The target was a TIGR04338 family metallohydrolase from Actinomycetota.

Target sequence: MSASAVYGAEDQWSAVLDRGGVVDFHGSHINVPLQKRFADIASVQRYVDAVLALEPVREAFPNAGPVRVRERRGQGKAHYEPSTATMAIPLHNRAFGRESTVLHELAHHLSVSQGLTATPSGNRWHGVEFREAMLFLVSVMLGESAALLLRAGYYSSGVRG

Starting minibinder sequence: NKKLLEFKKLFKETVKTFKKVKKNGNEEEMEELVLHIRLLLYFMHAYLENNPVSSEVREQIEKMIKIAEKMLEIIQEMIRRHRRRRQ

Co-folded model of the target and the binder:
């Protein structure tokens, strides 16, 4: 799946998480939680450290080490640098100071910790390893309903399986 | 087929919502509709993949899938246009 398809699926899903609410589907109530927003890099660092310390995360990704969080200046997107285990977040842009953005970069860290050798510019950077790590993080931090909605988004963007 | 009837009912409700949102929906309603259509597509595809069905049932579900995919494209383009106007 291309990076643009993954970002497109996540962007529309994330926009609904900015408000929260309930979606009625097939007689079921799907809770859409309100995602966190971060005021500064220290808050992102504390969040990332806390997520990596959670028992389900440590059990699923026993080889994941710590992640360093830094601010990204300029007009770029958030990204993860595998060589330094560093996450760069452009907090000045409100679109990227959200929990979903931080979880996206953390999913790269988790997929790399399992031996993914793809580079950030490669076709496999947002492959199944990334998407399963992202769905896992979302289920843990935002709940099964949010994960279901994201899985459906990945599916309609051409990812099946 | 009870599942086909359930999908037809949900699909008809989706089309009704789509027409209202397309005519005078705000960006929030468009975004919520995208998630609803994505769920509908996901469950219709999952049903076809996991269940033997007659060719008639399959054809009817595939027609709904094609229409839902088109509705999704239309709403996603409307969202992109609304976001450009806010810049």
């Amino acid at each position: 799946m291309s990076a643009s398809a993954v970002y497109g699926a996540e962007d529309q899903w994330s926009a609904v998480l900015d408000r929260g609410g309930v979606v009625d589907f097939h007689g079921s109530h799907i809770n859409v939680p309100l995602q966190k927003r971060f005021a500064d890099i220290a808050s992102v660092q504390r969040y990332v450290d806390a997520v990596l310390a959670l028992e389900p995360v440590r059990e699923a990704f026993p080889n994941a080490g710590p992640v360093r969080v830094r601010e990204r200046r300029g007009q770029g997107k958030a990204h993860y640098e595998p060589s330094t285990a560093t996450m760069a977040i452009p907090l000045h842009n409100r679109a990227f100071g959200r929990e979903s953005t931080v979880l996206h970069e953390l999913a790269h860290h988790l997929s790399v910790s399992q031996g993914l050798t793809a580079t950030p510019s490669g076709n496999r950077w947002h492959g199944v390893e990334f998407r399963e790590a992202m769905l896992f993080l979302v289920s843990v931090m935002l709940g099964e309903s949010a994960a279901l909605l994201l899985r459906a988004g990945y599916y309609s963007s051409g990812v099946r399986g | 087929n009870k599942k086909l009837l359930e999908f037809k009912k949900l699909f008809k409700e989706t089309v009704k919502t789509f027409k209202k949102v397309k005519k005078n929906g705000n960006e929030e309603e468009m975004e919520e509709l995208v998630l609803h259509i994505r769920l509908l597509l996901y469950f219709m595809h999952a049903y076809l993949e996991n269940n033997p069905v007659s060719s008639e049932v399959r054809e009817q579900i595939e027609k709904m899938i094609k229409i839902a995919e088109k509705m999704l494209e239309i709403i996603q383009e409307m969202i992109r246009r609304h976001r450009r106007r806010r810049q």

All structures and binding effects described here were inferred by computation, and none was measured.

## Variant 1: R38L

The R38L swap, in the binder's second helix, gave a far poorer predicted binder. Arg38 had hydrogen-bonded to target Gln12 and the backbone of Ala9 while lying against Gln12, Ala152 and Gly153. With leucine, the binder could not be placed reliably on the target. A branched aliphatic group may have been a poor substitute for the flat, polar end of arginine.

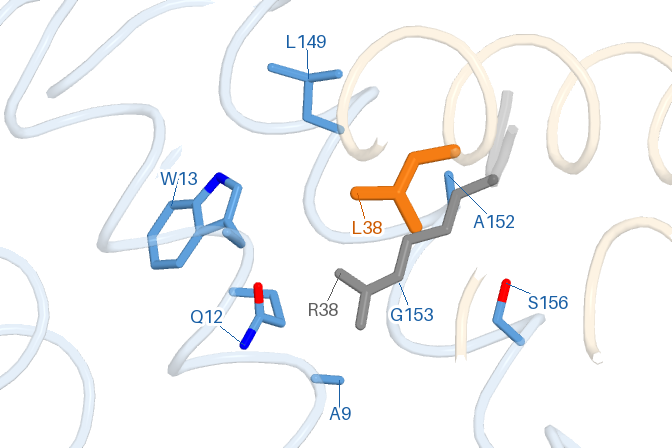
The R38L swap, with the old side chain in gray, the new one in orange, and target residues including Ala9, Gln12 and Ala152 in blue. Here and below, any dashes link polar atoms that lie close in one sampled model; the text counts only contacts that most of the models share.

## Variant 2: R38G

Removing the same side chain with R38G also ranked far worse than the start and left the binding arrangement uncertain. Glycine offered nothing to reach target Ala9 or Gln12, and its flexibility may also have weakened the binder's helix.

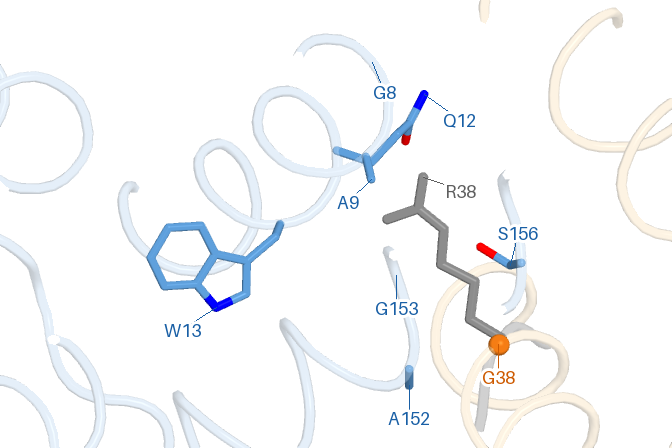
R38G beside target Ala9, Gln12, Ala152 and Gly153.

## Variant 3: V34Q

One helical turn earlier, V34Q was expected to reduce affinity sharply. Binder Val34 had rested against target Gln12, whereas the glutamine variant yielded no dependable complex. The longer, polar side chain may have been hard to accommodate there.

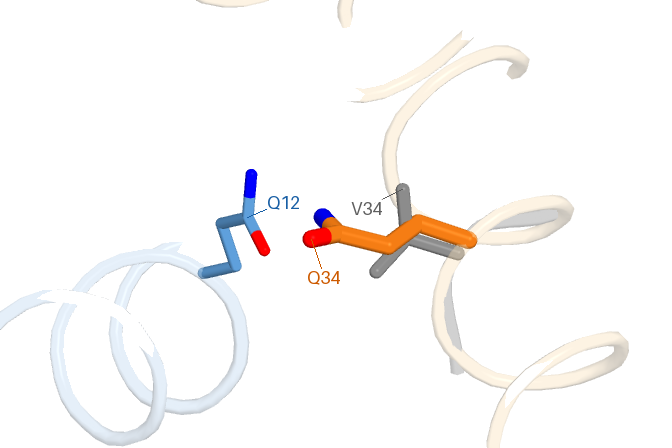
V34Q near target Gln12, with the variant superimposed on the working design's pose.

## Variant 4: E6R

In the first helix, E6R made little difference to predicted binding. Binder Glu6 had no lasting contact with the target, while arginine reached His26 in a target loop. The added contact brought no evident advantage, and the starting sequence remained the working design.

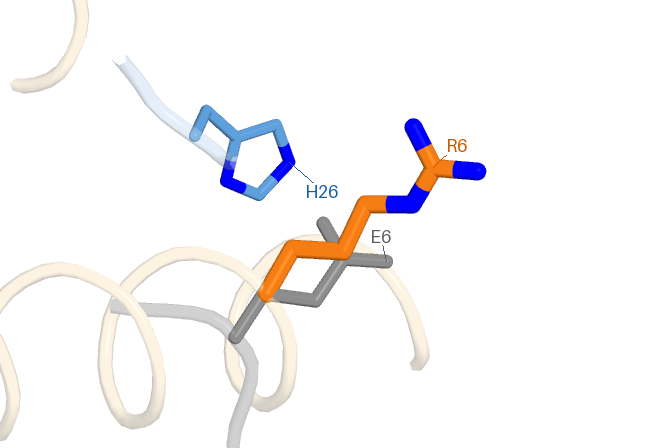
E6R and target His26.

## Variant 5: F43M

The second-helix swap F43M ranked about level with the working design and was not kept. Binder Phe43 had touched target Phe25 and Leu148. Methionine retained only the Phe25 contact, and binder Gln76 stopped packing against target Gln12. A flexible hydrophobic side chain appeared to be an adequate replacement for the ring.

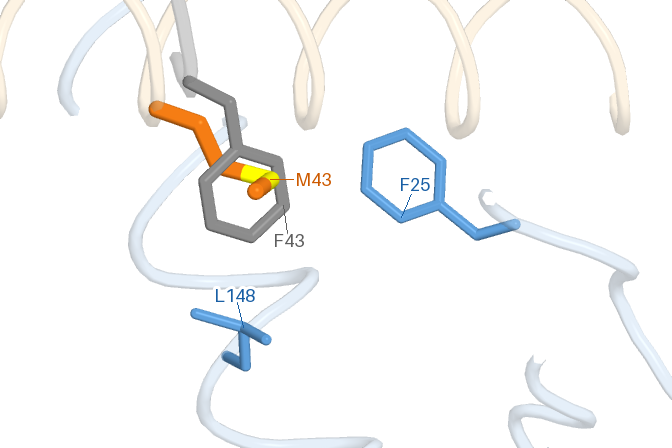
F43M next to target Phe25 and Leu148.

## Variant 6: Q76R

With Q76R, in the third helix, the modelled interface deteriorated severely. Binder Gln76 had both lain against target Gln12 and hydrogen-bonded to it, but the arginine variant had no well-defined position on the target. Arginine is longer, is charged and lacks the amide oxygen that accepts hydrogen bonds, and any of these differences could have spoiled the pairing.

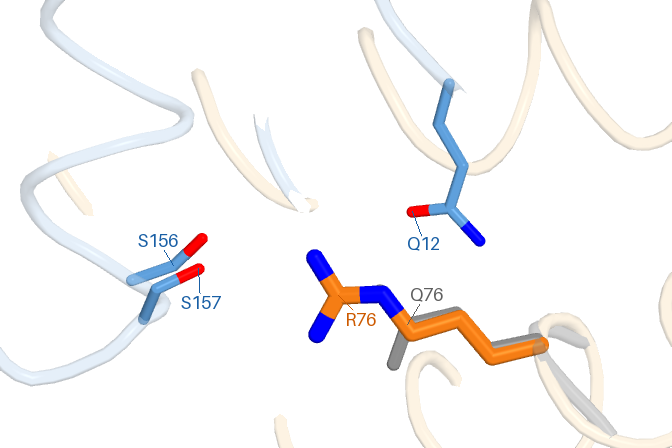
Q76R overlaid on the working design's pose, with target Gln12, Ser156 and Ser157.

## Variant 7: E32A

E32A was expected to hurt binding greatly. Glu32, in the binder's second helix, had only grazed target Arg19, yet the alanine variant gave no convincing complex. Losing a negative charge near that arginine may have mattered, although so faint a contact did not account for the size of the effect.

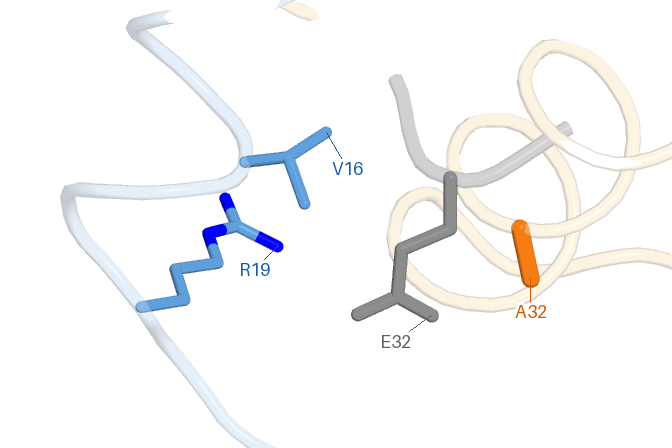
E32A near target Val16 and Arg19.

## Variant 8: R38K

The R38K variant ranked far worse than the working design. Lysine preserved the charge of binder Arg38, but no trustworthy arrangement replaced arginine's fit against target Ala9, Gln12, Ala152 and Gly153. Positive charge alone was apparently insufficient, which suggested a role for the shape of the guanidinium group.

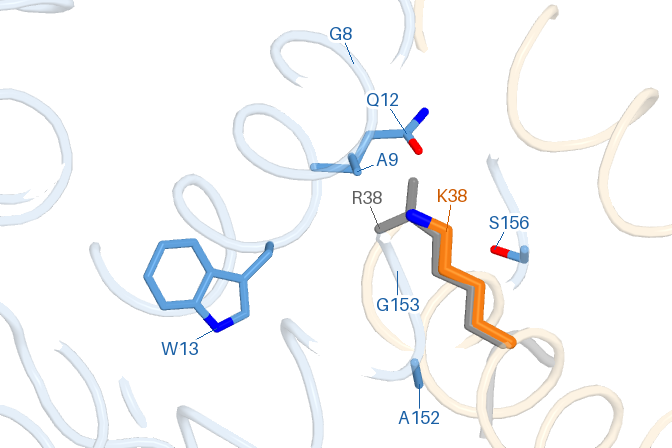
R38K superimposed on the working design's pose, among target Ala9, Gln12, Trp13 and Ala152.

## Variant 9: K3Q

Near the binder's N terminus, K3Q produced a much poorer predicted binder. Lys3 had made no persistent contact with the target, yet the placement of the variant became uncertain. The contacts did not explain this result.

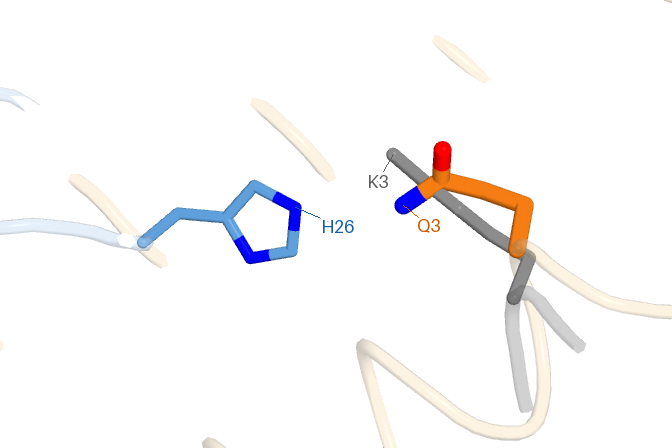
K3Q shown with target His26.

## Variant 10: R38H

R38H left predicted affinity essentially unchanged and was not adopted. Histidine lost arginine's hydrogen bonds to target Ala9 and Gln12, but stayed against Ala152 and Gly153 and reached Ser156. The salt bridge between binder Arg83 and target Asp11 also disappeared. Those polar links thus seemed dispensable here. Histidine shares a planar group with arginine, a feature absent from leucine, glycine and lysine.

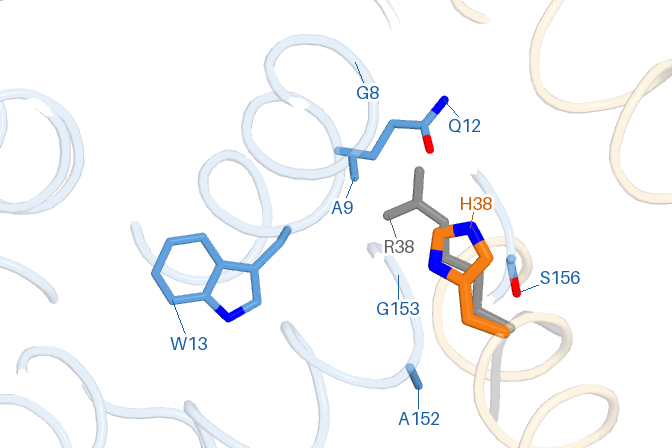
R38H facing target Ala152, Gly153 and Ser156.

## Variant 11: R38W

With R38W, the modelled interface improved greatly. Tryptophan gave up arginine's hydrogen bonds but packed against target Ala9, Gln12, Trp13, Ala152 and Gly153, while binder Val34 lost contact with target Gln12.

Small residues such as alanine and glycine leave room on a helix surface for a broad ring to lie close. The indole probably filled this space more fully than the smaller planar groups of arginine and histidine, a reading consistent with the poor results for side chains without such a group. This variant became the working design.

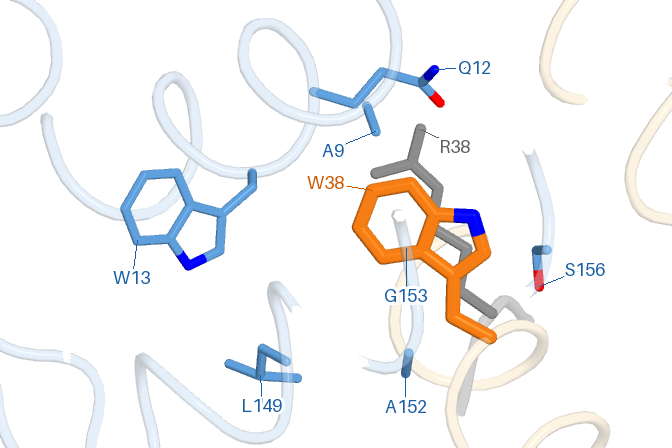
R38W among target Ala9, Gln12, Trp13, Ala152 and Gly153.

## Variant 12: H36R

Added to the Trp38 design, H36R was expected to enhance affinity. His36, in the binder's second helix, had hydrogen-bonded to the backbone of target Asp24 and touched Phe25. Arginine kept the backbone bond and lay along Val23 and Asp24 instead, while binder Glu13 gained contact with target His26. The longer side chain may have followed the target strand better, with a charge suited to the nearby aspartate. The swap was carried forward.

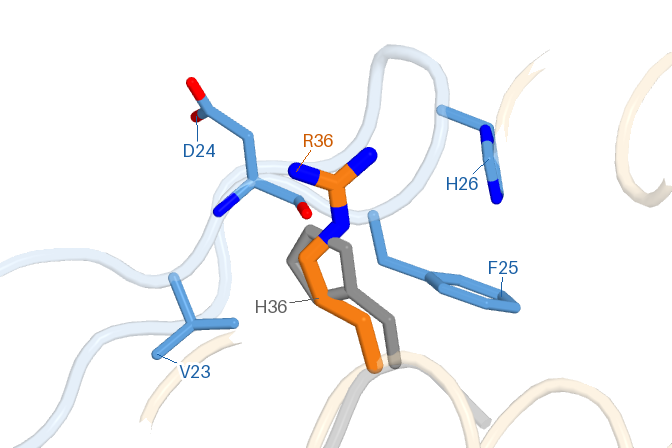
H36R alongside target Val23, Asp24, Phe25 and His26.

## Variant 13: E28Y

E28Y, early in the second helix, was expected neither to help nor to hurt. Tyrosine leaned on target Arg19 as binder Glu28 had, and binder Glu13 lost contact with target His26. An aromatic ring seemed to add nothing here, so the working design kept its glutamate.

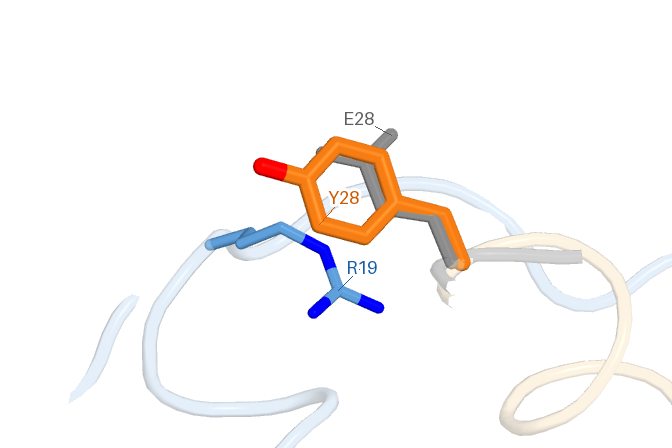
E28Y beside target Arg19.

## Variant 14: H45M

H45M ranked worse than the working design. His45, late in the binder's second helix, had rested on target Tyr155. Methionine maintained that contact and also reached target Arg160, so touching more of the target did not ensure a better prediction. A ring may have suited the tyrosine better than a flexible chain did.

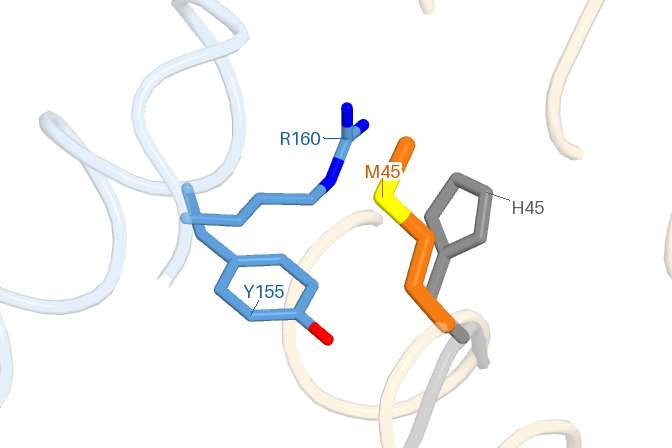
H45M with target Tyr155 and Arg160.

## Variant 15: E28D

Shortening a side chain with E28D left the ranking about where it was. Aspartate preserved the packing of binder Glu28 against target Arg19, adding a salt bridge and a backbone hydrogen bond to it. Binder Arg83 regained its salt bridge with target Asp11, but binder Glu13 lost its hydrogen bond and packing with target His26. Gains and losses may have cancelled, and the swap was set aside.

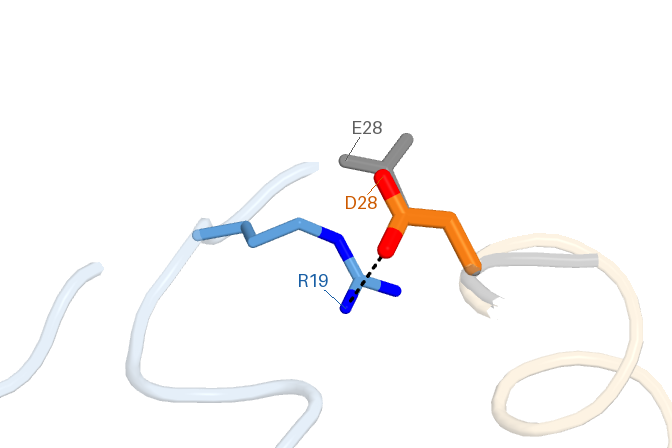
E28D next to target Arg19.

## Variant 16: L10E

The first-helix swap L10E gave a better predicted binder. Leu10 had touched target His26 and hydrogen-bonded to it through the binder's backbone. Glutamate lay against both target Phe25 and His26 and formed a hydrogen bond to the backbone of His26. Elsewhere, binder Glu28 gained a backbone hydrogen bond to target Arg19, and binder Glu13 lost its contacts with target His26.

A carboxylate can accept a hydrogen bond from an exposed backbone amide, which leucine's side chain cannot do, and this may have secured the target loop. L10E joined H36R and R38W in the working design.

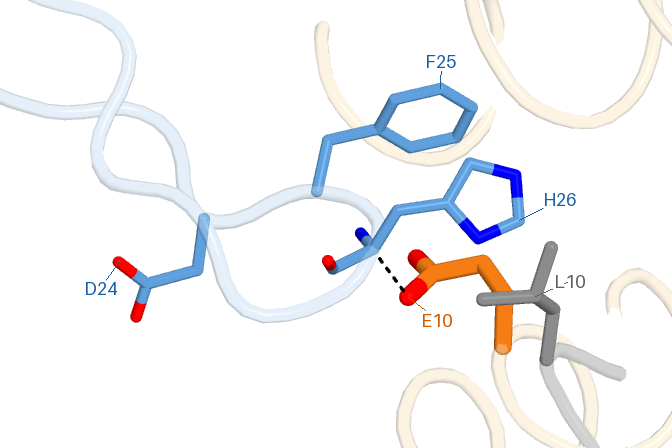
L10E beside target Asp24, Phe25 and His26.

## Variant 17: E28D

In the design that now carried Glu10, E28D again had no appreciable effect on predicted affinity. Binder Glu28 already packed against target Arg19 and made a backbone hydrogen bond to it, and aspartate added a salt bridge. Such ion pairs often contribute little when water competes for the charges, which may have applied here. Glu28 was retained.

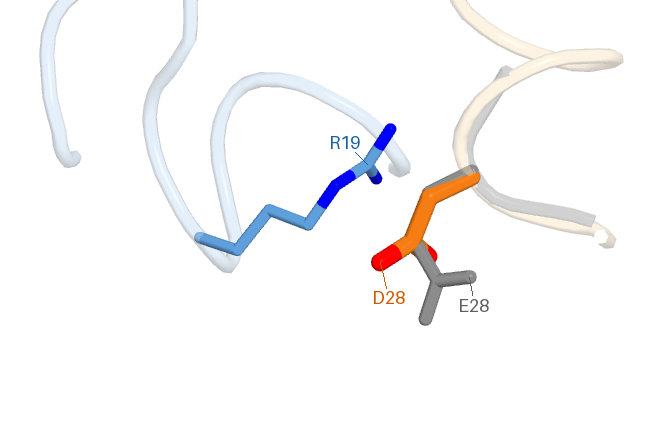
E28D shown with target Arg19.

## Variant 18: H45Y

H45Y ranked on a par with the working design and was not kept. Like binder His45, tyrosine sat against target Tyr155. Together with the poorer result for methionine, this suggested that the position favored an aromatic ring but gained nothing from a larger one.

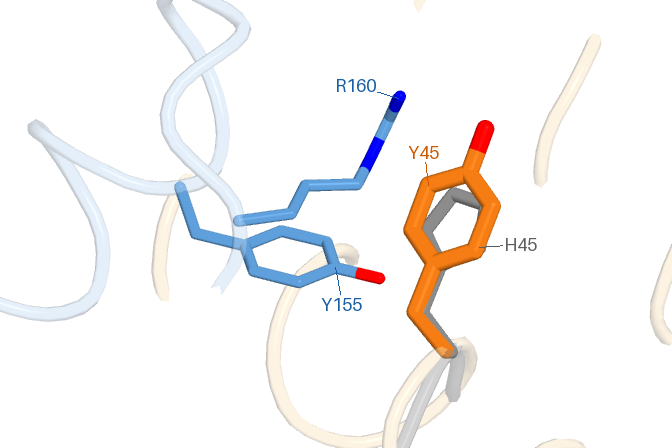
H45Y near target Tyr155 and Arg160.

## The final design

The best design overall was variant 16, which combined L10E, H36R and R38W. It ranked far better than the start, and its interface was predicted with confidence.

Final sequence: NKKLLEFKKEFKETVKTFKKVKKNGNEEEMEELVLRIWLLLYFMHAYLENNPVSSEVREQIEKMIKIAEKMLEIIQEMIRRHRRRRQ

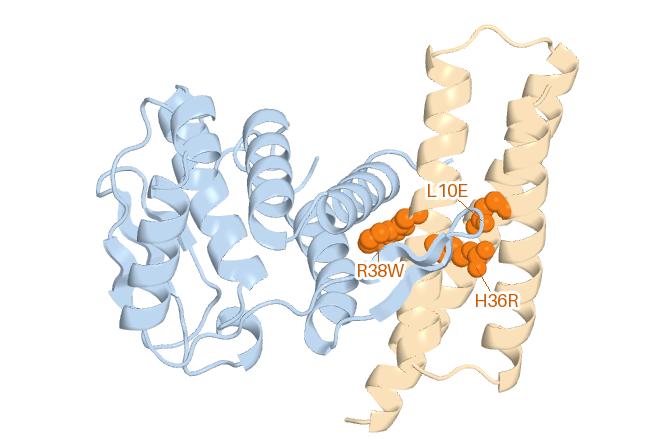
The whole final complex, with the target in pale blue, the binder in pale orange and the side chains that differ from the start as orange spheres.

## What the predictions favored

The binder's second helix carried most of the modelled interface. The clearest preference was for a broad, flat side chain at position 38, with tryptophan the best of those tried against target Ala9, Gln12, Trp13, Ala152, Gly153 and Ser156. Nearby, binder Leu35, Leu39 and Phe43 covered a hydrophobic patch formed by target Val16, Val23, Phe25, Leu148 and Leu149, and methionine was tolerated at position 43. Binder Tyr42, His45 and Glu49 met target Tyr155, with a ring preferred at position 45. Positions 35, 39, 42 and 49 were never varied, so their roles rested on modelled contacts alone.

Along target residues 23 to 26, the predictions favored long polar side chains able to pack while bonding to the backbone, namely arginine at binder position 36 and glutamate at position 10. Binder Glu31 and Glu32 paired with target Arg19, while position 28 accepted glutamate, aspartate or tyrosine about equally. Glutamine at binder position 76 supplied a hydrogen bond to target Gln12.

The predictions argued against leucine, glycine or lysine at binder position 38, against methionine at position 45, and against V34Q, Q76R, E32A and K3Q, even though Glu32 and Lys3 had made little or no contact in the starting design.